# A nanobody against an AsnC family protein

The starting design is a nanobody that lays its CDR3 loop along a strand of the target, an AsnC family protein from Rhodobacterales. Its framework and CDR2 rest against neighbouring helices and a loop.

Target sequence: MRATFVQLRCKPGQTYKVAEQIMLKELHSELYSTSGDWDLLIKLYIPEDQDIGKFINEMLVDVAGVERSLTTLTFKAF

Starting nanobody: QVQLAESGGGLVQAGGSLRLSCAASGRTDNTVPNGWFRQAPGKERDFVAGIGSDGETLYYADSVKGRFTITRDNYKNTLYLQMDSLKPEDTAVYYCKGNEYDPGGYEQEVVWGQGTLVTVSS

Predicted structure:
Amino acid sequence: MRATFVQLRCKPGQTYKVAEQIMLKELHSELYSTSGDWDLLIKLYIPEDQDIGKFINEMLVDVAGVERSLTTLTFKAF
Amino acid sequence: QVQLAESGGGLVQAGGSLRLSCAASGRTDNTVPNGWFRQAPGKERDFVAGIGSDGETLYYADSVKGRFTITRDNYKNTLYLQMDSLKPEDTAVYYCKGNEYDPGGYEQEVVWGQGTLVTVSS
């Protein structure tokens, strides 16, 4: 499995509520609050036979406080 | 910028039904309406129902399961919420949610409609 990263920008004041909802789903490997233009960084291991877009949409479908997401695929771990 | 427009709200007695619609306007080829949320006065915006990217996987809040049905017409790019057996606690402004995708599909912006008011009287 290869890592996939998702960065979220959250509505002001909503970051910890968003993080709490993601933690409850238990789909992530790692979850961090971050500085800069993004508020959360999510590390995922998505099985190679699964649709990445579908996986991420299902993780976020019921979460109200997300304004923007960015998915970063990886090719090789060193 | 894509706009989502909700319609179908109104006043209905408890036990009644309403059907909400959400249509995308503007540049629609990169926008997928996919969920309904609601906000009662003084409360946060809560999830009601969602539809997965496959158009087949459906998600419902526990409080509406068995009473509400989400559907999407992919040809019209229109999202629907059929609300049956309405209760006074369903009273809220209902918002349509969608995603606008950048080319390549890896960056998404969440887009909201302006909301439609549903009032359920006892």

Residues are numbered sequentially along each chain, not by an antibody scheme. In CDR3, Y106, Q108 and V110 form backbone hydrogen bonds with target T71, S69 and E67, while E107 and E109 make salt bridges with target R68. Framework F37 and F47 and CDR2's Y59 cover target E58 and V61 to A64. Nanobody E44 and D54 pair with target K17 and K54.

All structures here, and all verdicts on whether binding rises, falls or holds, are computed rather than measured. Each trial mutates the running best and is compared with it.

## The CDR3 strand and the CDR2 flank

Trial 1. Is binding stronger or weaker with V32E/Q108I?

Prediction: Stronger, and this becomes the running best. Position 32 in CDR1 has no lasting target contact before or after. I108 keeps the backbone bond to target S69, and isoleucine's preference for strands may steady the pairing. Framework W112 also settles against target A64, while Y59 loses a hydrogen bond to target E58. Neither mutation can be credited alone.

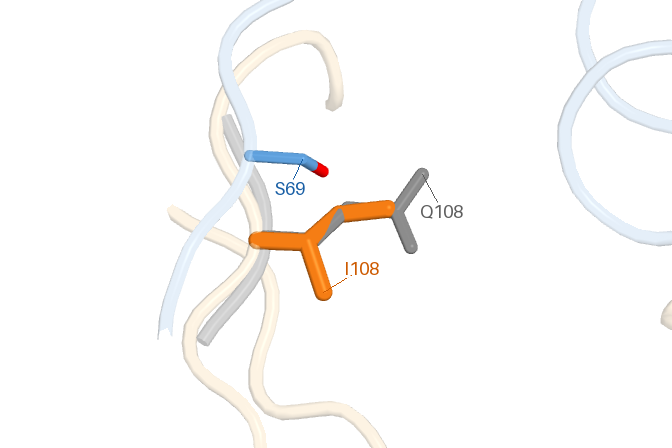
Q108I beside target S69, with the old side chain in gray, the new in orange and target residues in blue. Only one of the repeated predictions is pictured each time, with dashes for its possible hydrogen bonds; the text goes by what most predictions agree on, which may be fewer bonds.

Trial 2. How would you describe the impact of I51M on binding?

Prediction: Negligible, most likely, so I51 stays. This CDR2 isoleucine has no regular contact with the target, and methionine only brushes target N57 and V61, apparently too lightly to matter.

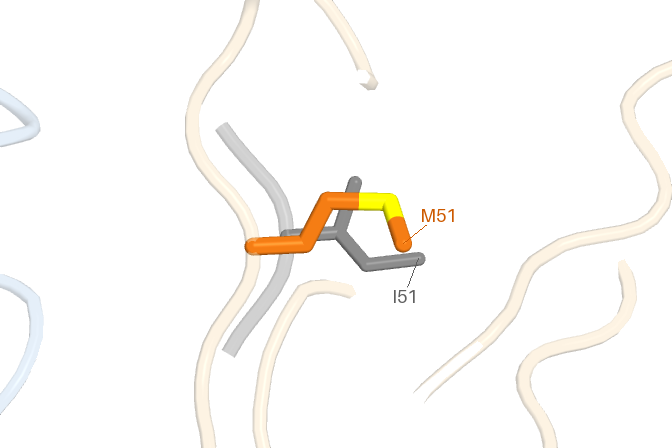
I51M, with no target residue near enough to draw.

Trial 3. Does E107W/V110K reduce the nanobody's affinity?

Prediction: Yes, affinity seems to fall sharply, and the variant cannot be placed reliably on the target. Tryptophan cannot reproduce E107's salt bridge with target R68, and lysine brings a charge where V110 lay against target V66 and E67. Either could be responsible.

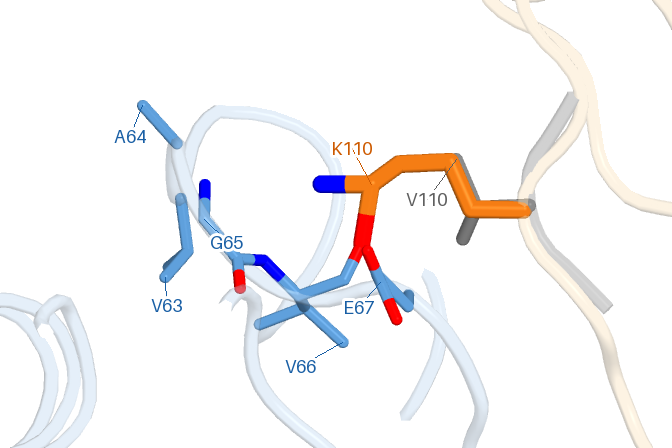
V110K with target V63, A64, G65, V66 and E67.

Trial 4. Is complex formation favoured or disfavoured by S53D/I108G?

Prediction: Strongly disfavoured. In CDR2, D53 presses on target N57, which serine only grazed. G108 retains the backbone bond to target S69, but Y106 no longer lies against target T71. Glycine's flexibility may loosen the strand, though the aspartate could share the blame.

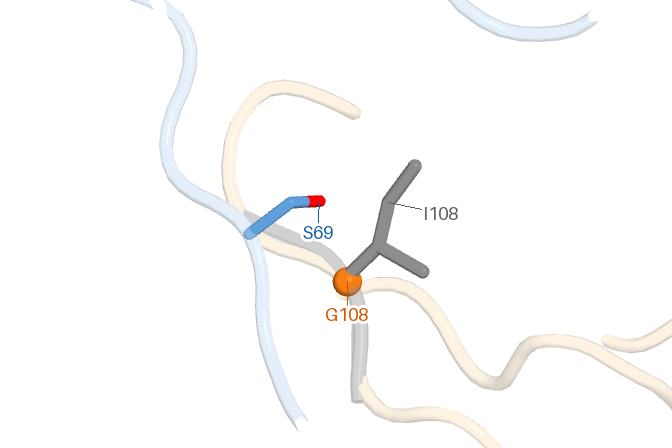
I108G beside target S69.

Trial 5. Stronger or weaker: which describes binding with E107K/I108D?

Prediction: Much weaker, with no dependable binding arrangement. Lysine puts a positive charge where glutamate paired with target R68, and aspartate is a poor strand former at the position bonded to target S69. Both plausibly unsettle CDR3.

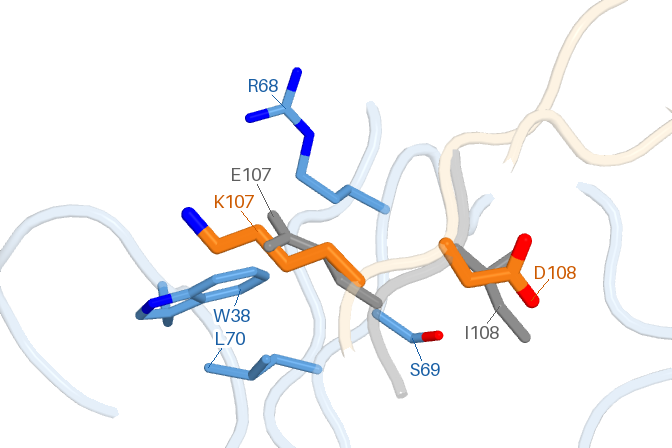
E107K/I108D with target W38, R68, S69 and L70.

Trial 6. What impact does G50V/S53D have on binding?

Prediction: Negative, most likely. V50 makes fuller contact with target V61 than glycine did, while D53 skims target G53 as well as N57. These contacts do not explain the loss. Both variants containing S53D fare poorly, but neither isolates it.

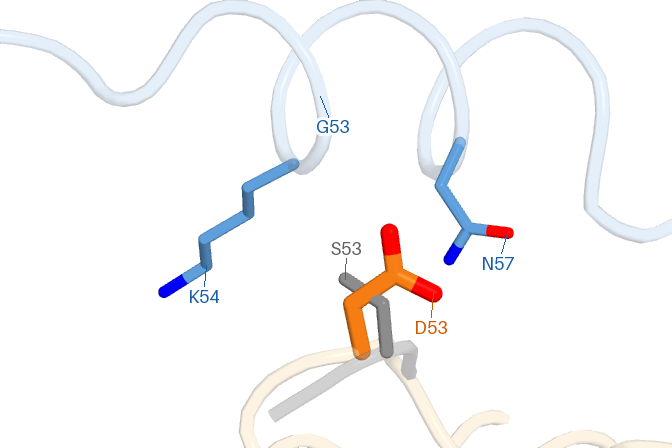
S53D near target G53, K54 and N57.

Trial 7. Does V110F lower affinity?

Prediction: No, affinity seems steady, and V110 stays. Phenylalanine preserves the backbone bond to target E67 and the contacts with V66 and E67, and also reaches target L60. Meanwhile, W112 loses touch with target A64. The site appears to accept a larger hydrophobic group without rewarding it.

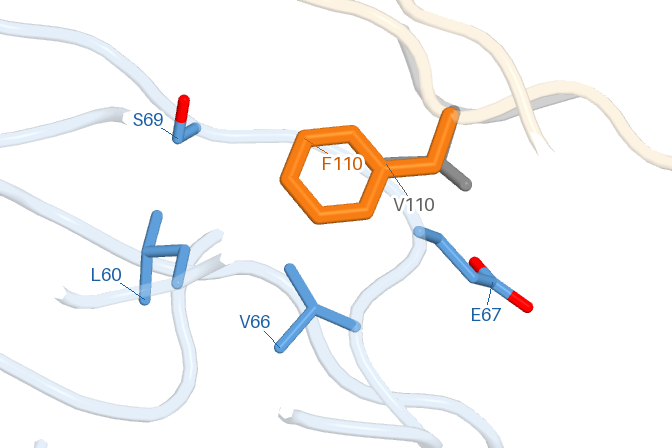
V110F with target L60, V66, E67 and S69.

Trial 8. Does D54L/Y59N favour or disfavour the complex?

Prediction: Neither, so the running best stands. L54 gives up the salt bridge to target K54. N59 only grazes target D62, whereas tyrosine covered target E58 and V61, and the W112 contact with target A64 goes too. These CDR2 contacts seem dispensable, at least when changed together.

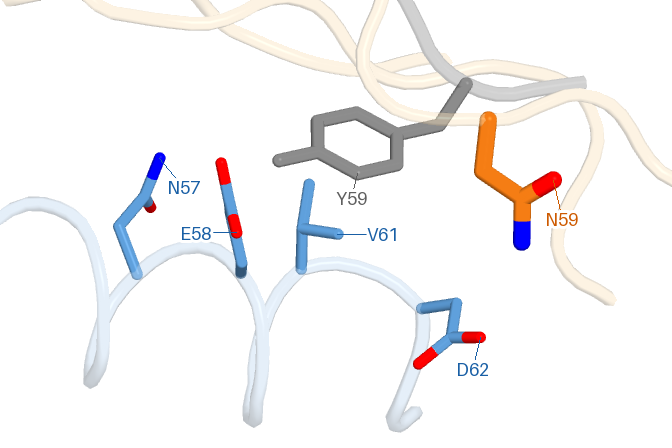
Y59N with target N57, E58, V61 and D62.

## Along the target strand, from V66 to L73

Trial 9. Does Y106Q/V110D make binding stronger or weaker?

Prediction: Much weaker, and the model finds no convincing placement. Y106 lay against target T71 and L73, and V110 against target V66 and E67. Polar replacements remove hydrophobic surface from both ends of the paired strand.

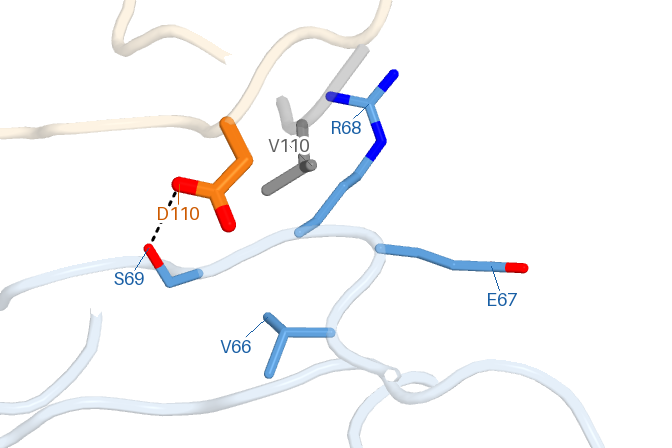
V110D with target V66, E67, R68 and S69.

Trial 10. What is the impact of V110D alone?

Prediction: Strongly negative, again with no reliable placement, so this mutation is enough by itself. Aspartate would put a negative charge against hydrophobic target V66 and near acidic E67. Since phenylalanine is tolerated, the problem is probably charge or poor strand formation rather than size.

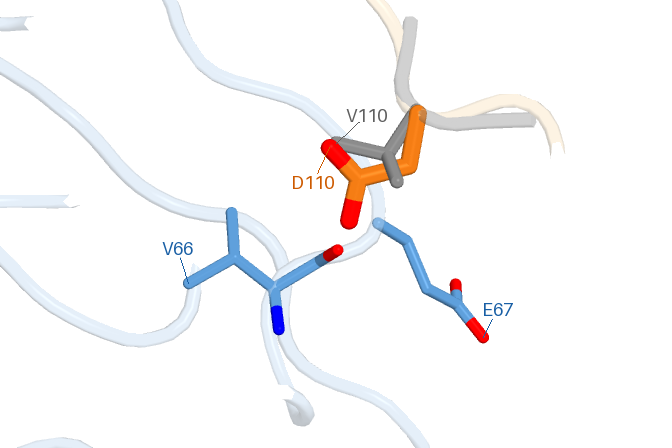
V110D laid onto the earlier design's pose, beside target V66 and E67.

Trial 11. Does E107T/I108Q reduce affinity?

Prediction: Yes, affinity seems to decrease. T107 still touches target R68 but loses the salt bridge and the contact with target L70. Q108, the starting residue, keeps its backbone bond to target S69, while Y106 loses its packing against target T71. Either mutation may weaken the strand's fit.

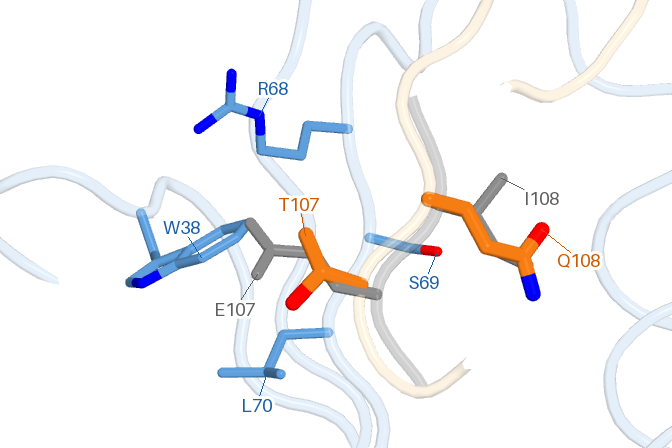
E107T/I108Q with target W38, R68, S69 and L70.

Trial 12. Is complex formation helped or hindered by I108A/V110Y?

Prediction: Hindered. The backbone bonds to target S69 and E67 survive, and Y110 covers target V66 and E67 as valine did. Nanobody T57 gains contact with target K54, but Y106 again loses its packing against target T71. The tolerance for F110 casts suspicion on I108A, although tyrosine's hydroxyl could also carry a cost.

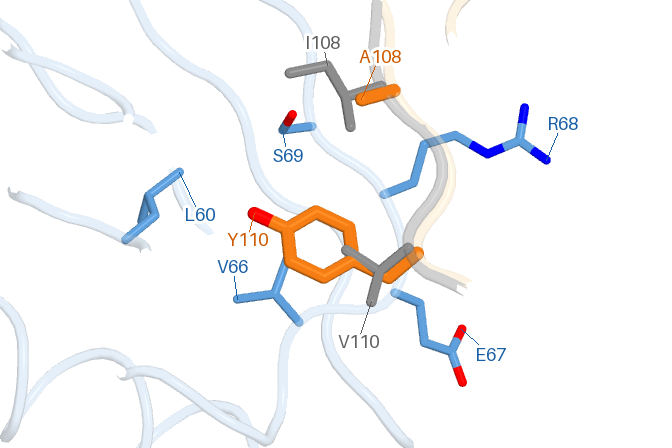
I108A/V110Y with target L60, V66, E67, R68 and S69.

## CDR1, CDR2 and the surface around target N57 and R68

Trial 13. Is the P33L variant's binding stronger or weaker?

Prediction: Stronger, making it the new running best. Neither proline nor leucine at this CDR1 position holds a contact with the target. Elsewhere, S53 gains a hydrogen bond to target N57 and Y59 recovers its bond to target E58. The effect is presumably indirect, perhaps because replacing the rigid proline lets neighbouring CDR2 settle differently.

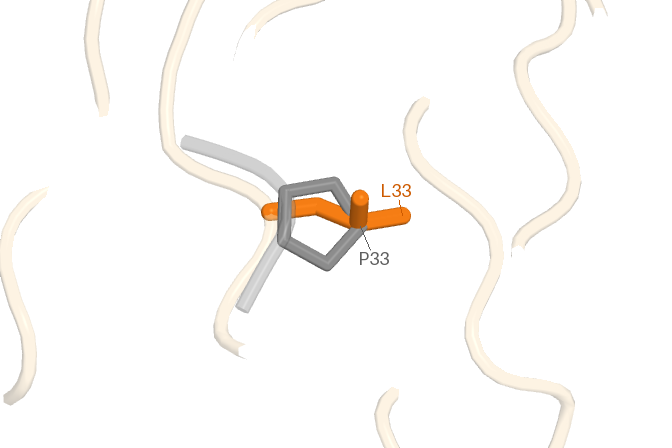
P33L, with no target residue within drawing distance.

Trial 14. How does S53T/Y101G affect binding?

Prediction: Negligibly, most likely, and neither mutation is kept. T53 trades serine's hydrogen bond to target N57 for a glancing contact, and G101 in CDR3 loses tyrosine's light touch on the same residue. E107's packing against target R68 and E109's salt bridge to it also vanish. None of these interactions appears essential.

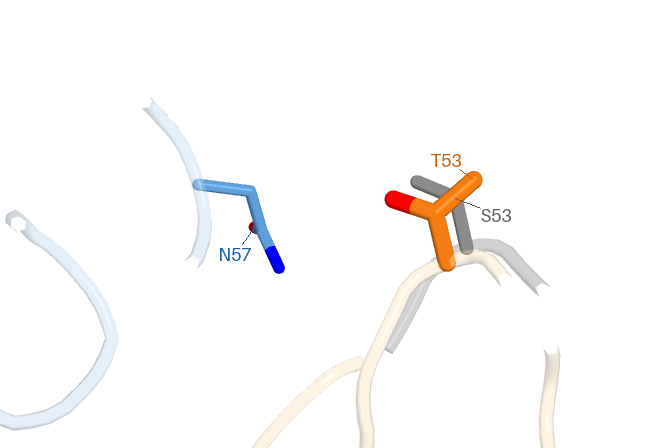
S53T beside target N57.

Trial 15. Does Y106L/E109R reduce affinity?

Prediction: No, affinity seems to increase, and this becomes the running best. L106 keeps the backbone bond to target T71 and the packing with T71 and L73, so an aromatic ring seems unnecessary. R109 replaces a salt bridge with a like charge near target R68, yet lies against it, as arginines sometimes do by stacking. E107's packing against target R68 and S53's bond to target N57 are lost. The contacts do not readily explain the gain or show which mutation supplies it.

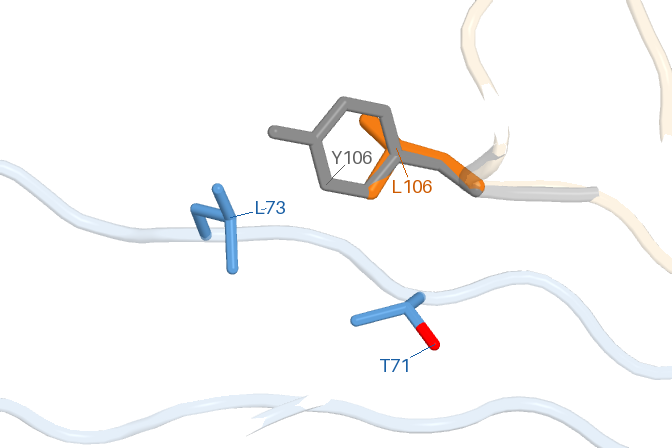
Y106L with target T71 and L73.

Trial 16. Is the complex favoured or disfavoured by S53K?

Prediction: Neither, so S53 stays. Serine now only brushes target N57, and lysine makes no lasting contact. Its long side chain probably finds room in the solvent.

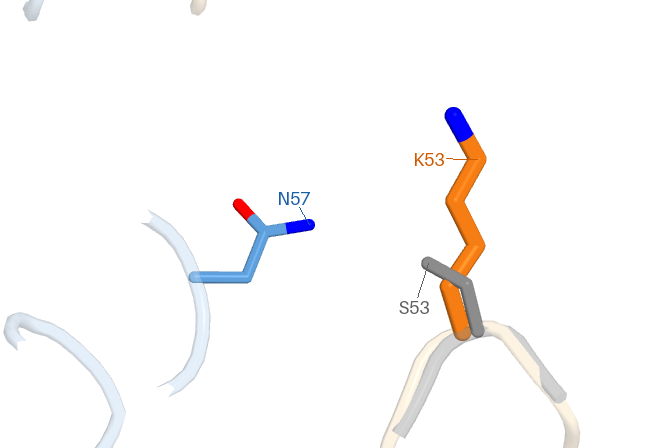
S53K near target N57.

Trial 17. Which word fits binding with N99Q/G105T, stronger or weaker?

Prediction: Weaker. In CDR3, Q99 turns a faint contact with target N57 into a hydrogen bond, and T105 grazes target L70 and T71, where glycine had no steady contact. However, E107 comes away from target L70. The loop may need glycine's flexibility just before the paired strand, though the mutations are not separated.

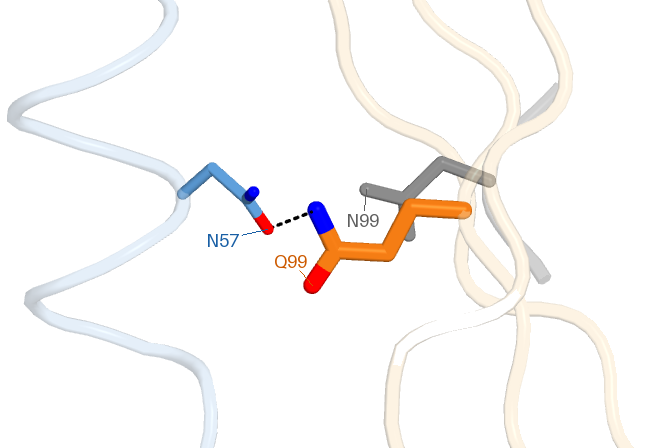
N99Q beside target N57.

Trial 18. How would you describe the impact of E107L/R109Q?

Prediction: Strongly negative, most likely. L107 lies against target L70 as glutamate did, and Q109 keeps contact with target R68 while replacing the like charge with a hydrogen bond. The contacts look favourable and do not account for the drop. Losing the negative charge at 107, near target R68, is one possible cause.

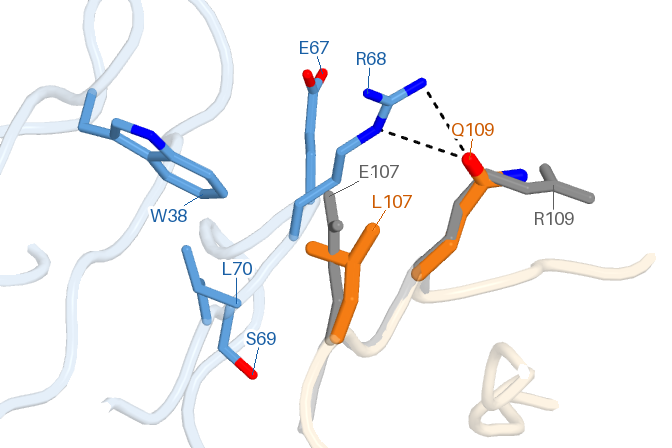
E107L/R109Q with target W38, E67, R68, S69 and L70.

Trial 19. Does L106H/E107L lower affinity?

Prediction: Yes, affinity seems to fall steeply, and no trustworthy arrangement emerges. Histidine is more polar than the leucine that covered target T71 and L73. E107L, at the position facing target L70, is shared with the previous trial, which makes it a suspect without isolating it.

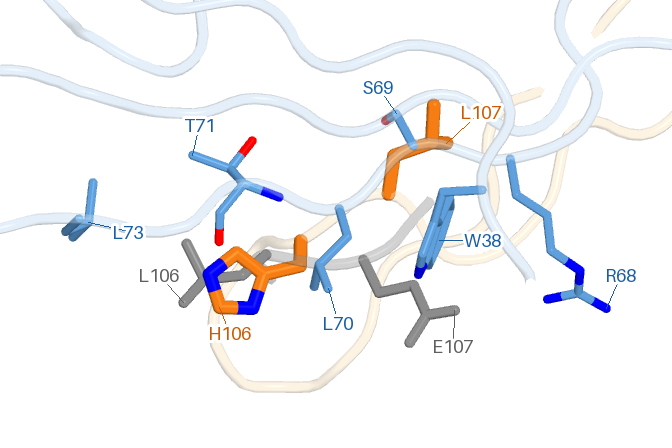
L106H/E107L laid onto the earlier design's pose, with target W38, R68, S69, L70, T71 and L73.

## The whole interface

The overall best is the design from trial 15, carrying V32E/P33L/Y106L/Q108I/E109R. It is predicted to bind far better than the start, with a confidently modelled interface.

Final nanobody: QVQLAESGGGLVQAGGSLRLSCAASGRTDNTELNGWFRQAPGKERDFVAGIGSDGETLYYADSVKGRFTITRDNYKNTLYLQMDSLKPEDTAVYYCKGNEYDPGGLEIRVVWGQGTLVTVSS

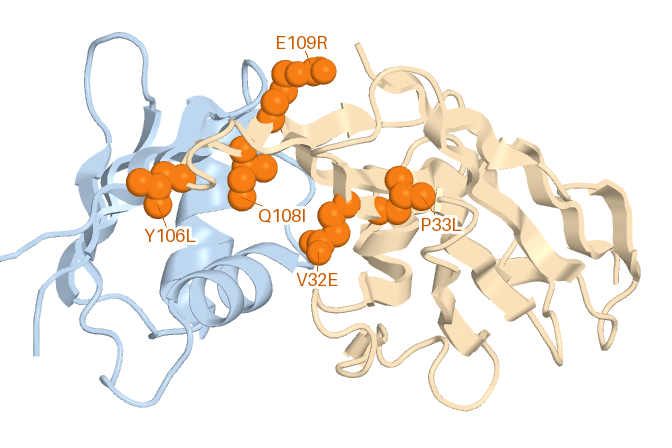
The final complex, with the target in pale blue, the nanobody in pale orange and the side chains that differ from the start as orange spheres.

The predictions favour a CDR3 that pairs with the target strand through backbone bonds from positions 106, 108 and 110 to target T71, S69 and E67. They prefer leucine or tyrosine at 106 against target T71 and L73, strand-forming isoleucine at 108, and valine or phenylalanine at 110 against target V66. Glutamate is the safest choice at 107, since every variant replacing it fares worse, though always alongside another mutation. Position 109 need not be acidic, and arginine fits beside target R68.

Around this strand, framework F37, F47 and W112 cover target V61 to A64 and E44 pairs with target K17, although none of these nanobody residues is tested by mutation. Leucine is favoured over proline at 33, apparently indirectly, while CDR2 accepts several substitutions without gain.

The clearest thing to avoid is aspartate at 110. Paired mutations also argue against lysine there, glutamine or histidine at 106, glycine, alanine or aspartate at 108, and aspartate at 53. An extra contact is not enough to improve predicted binding, and preserving the fit of the CDR3 strand appears to matter more.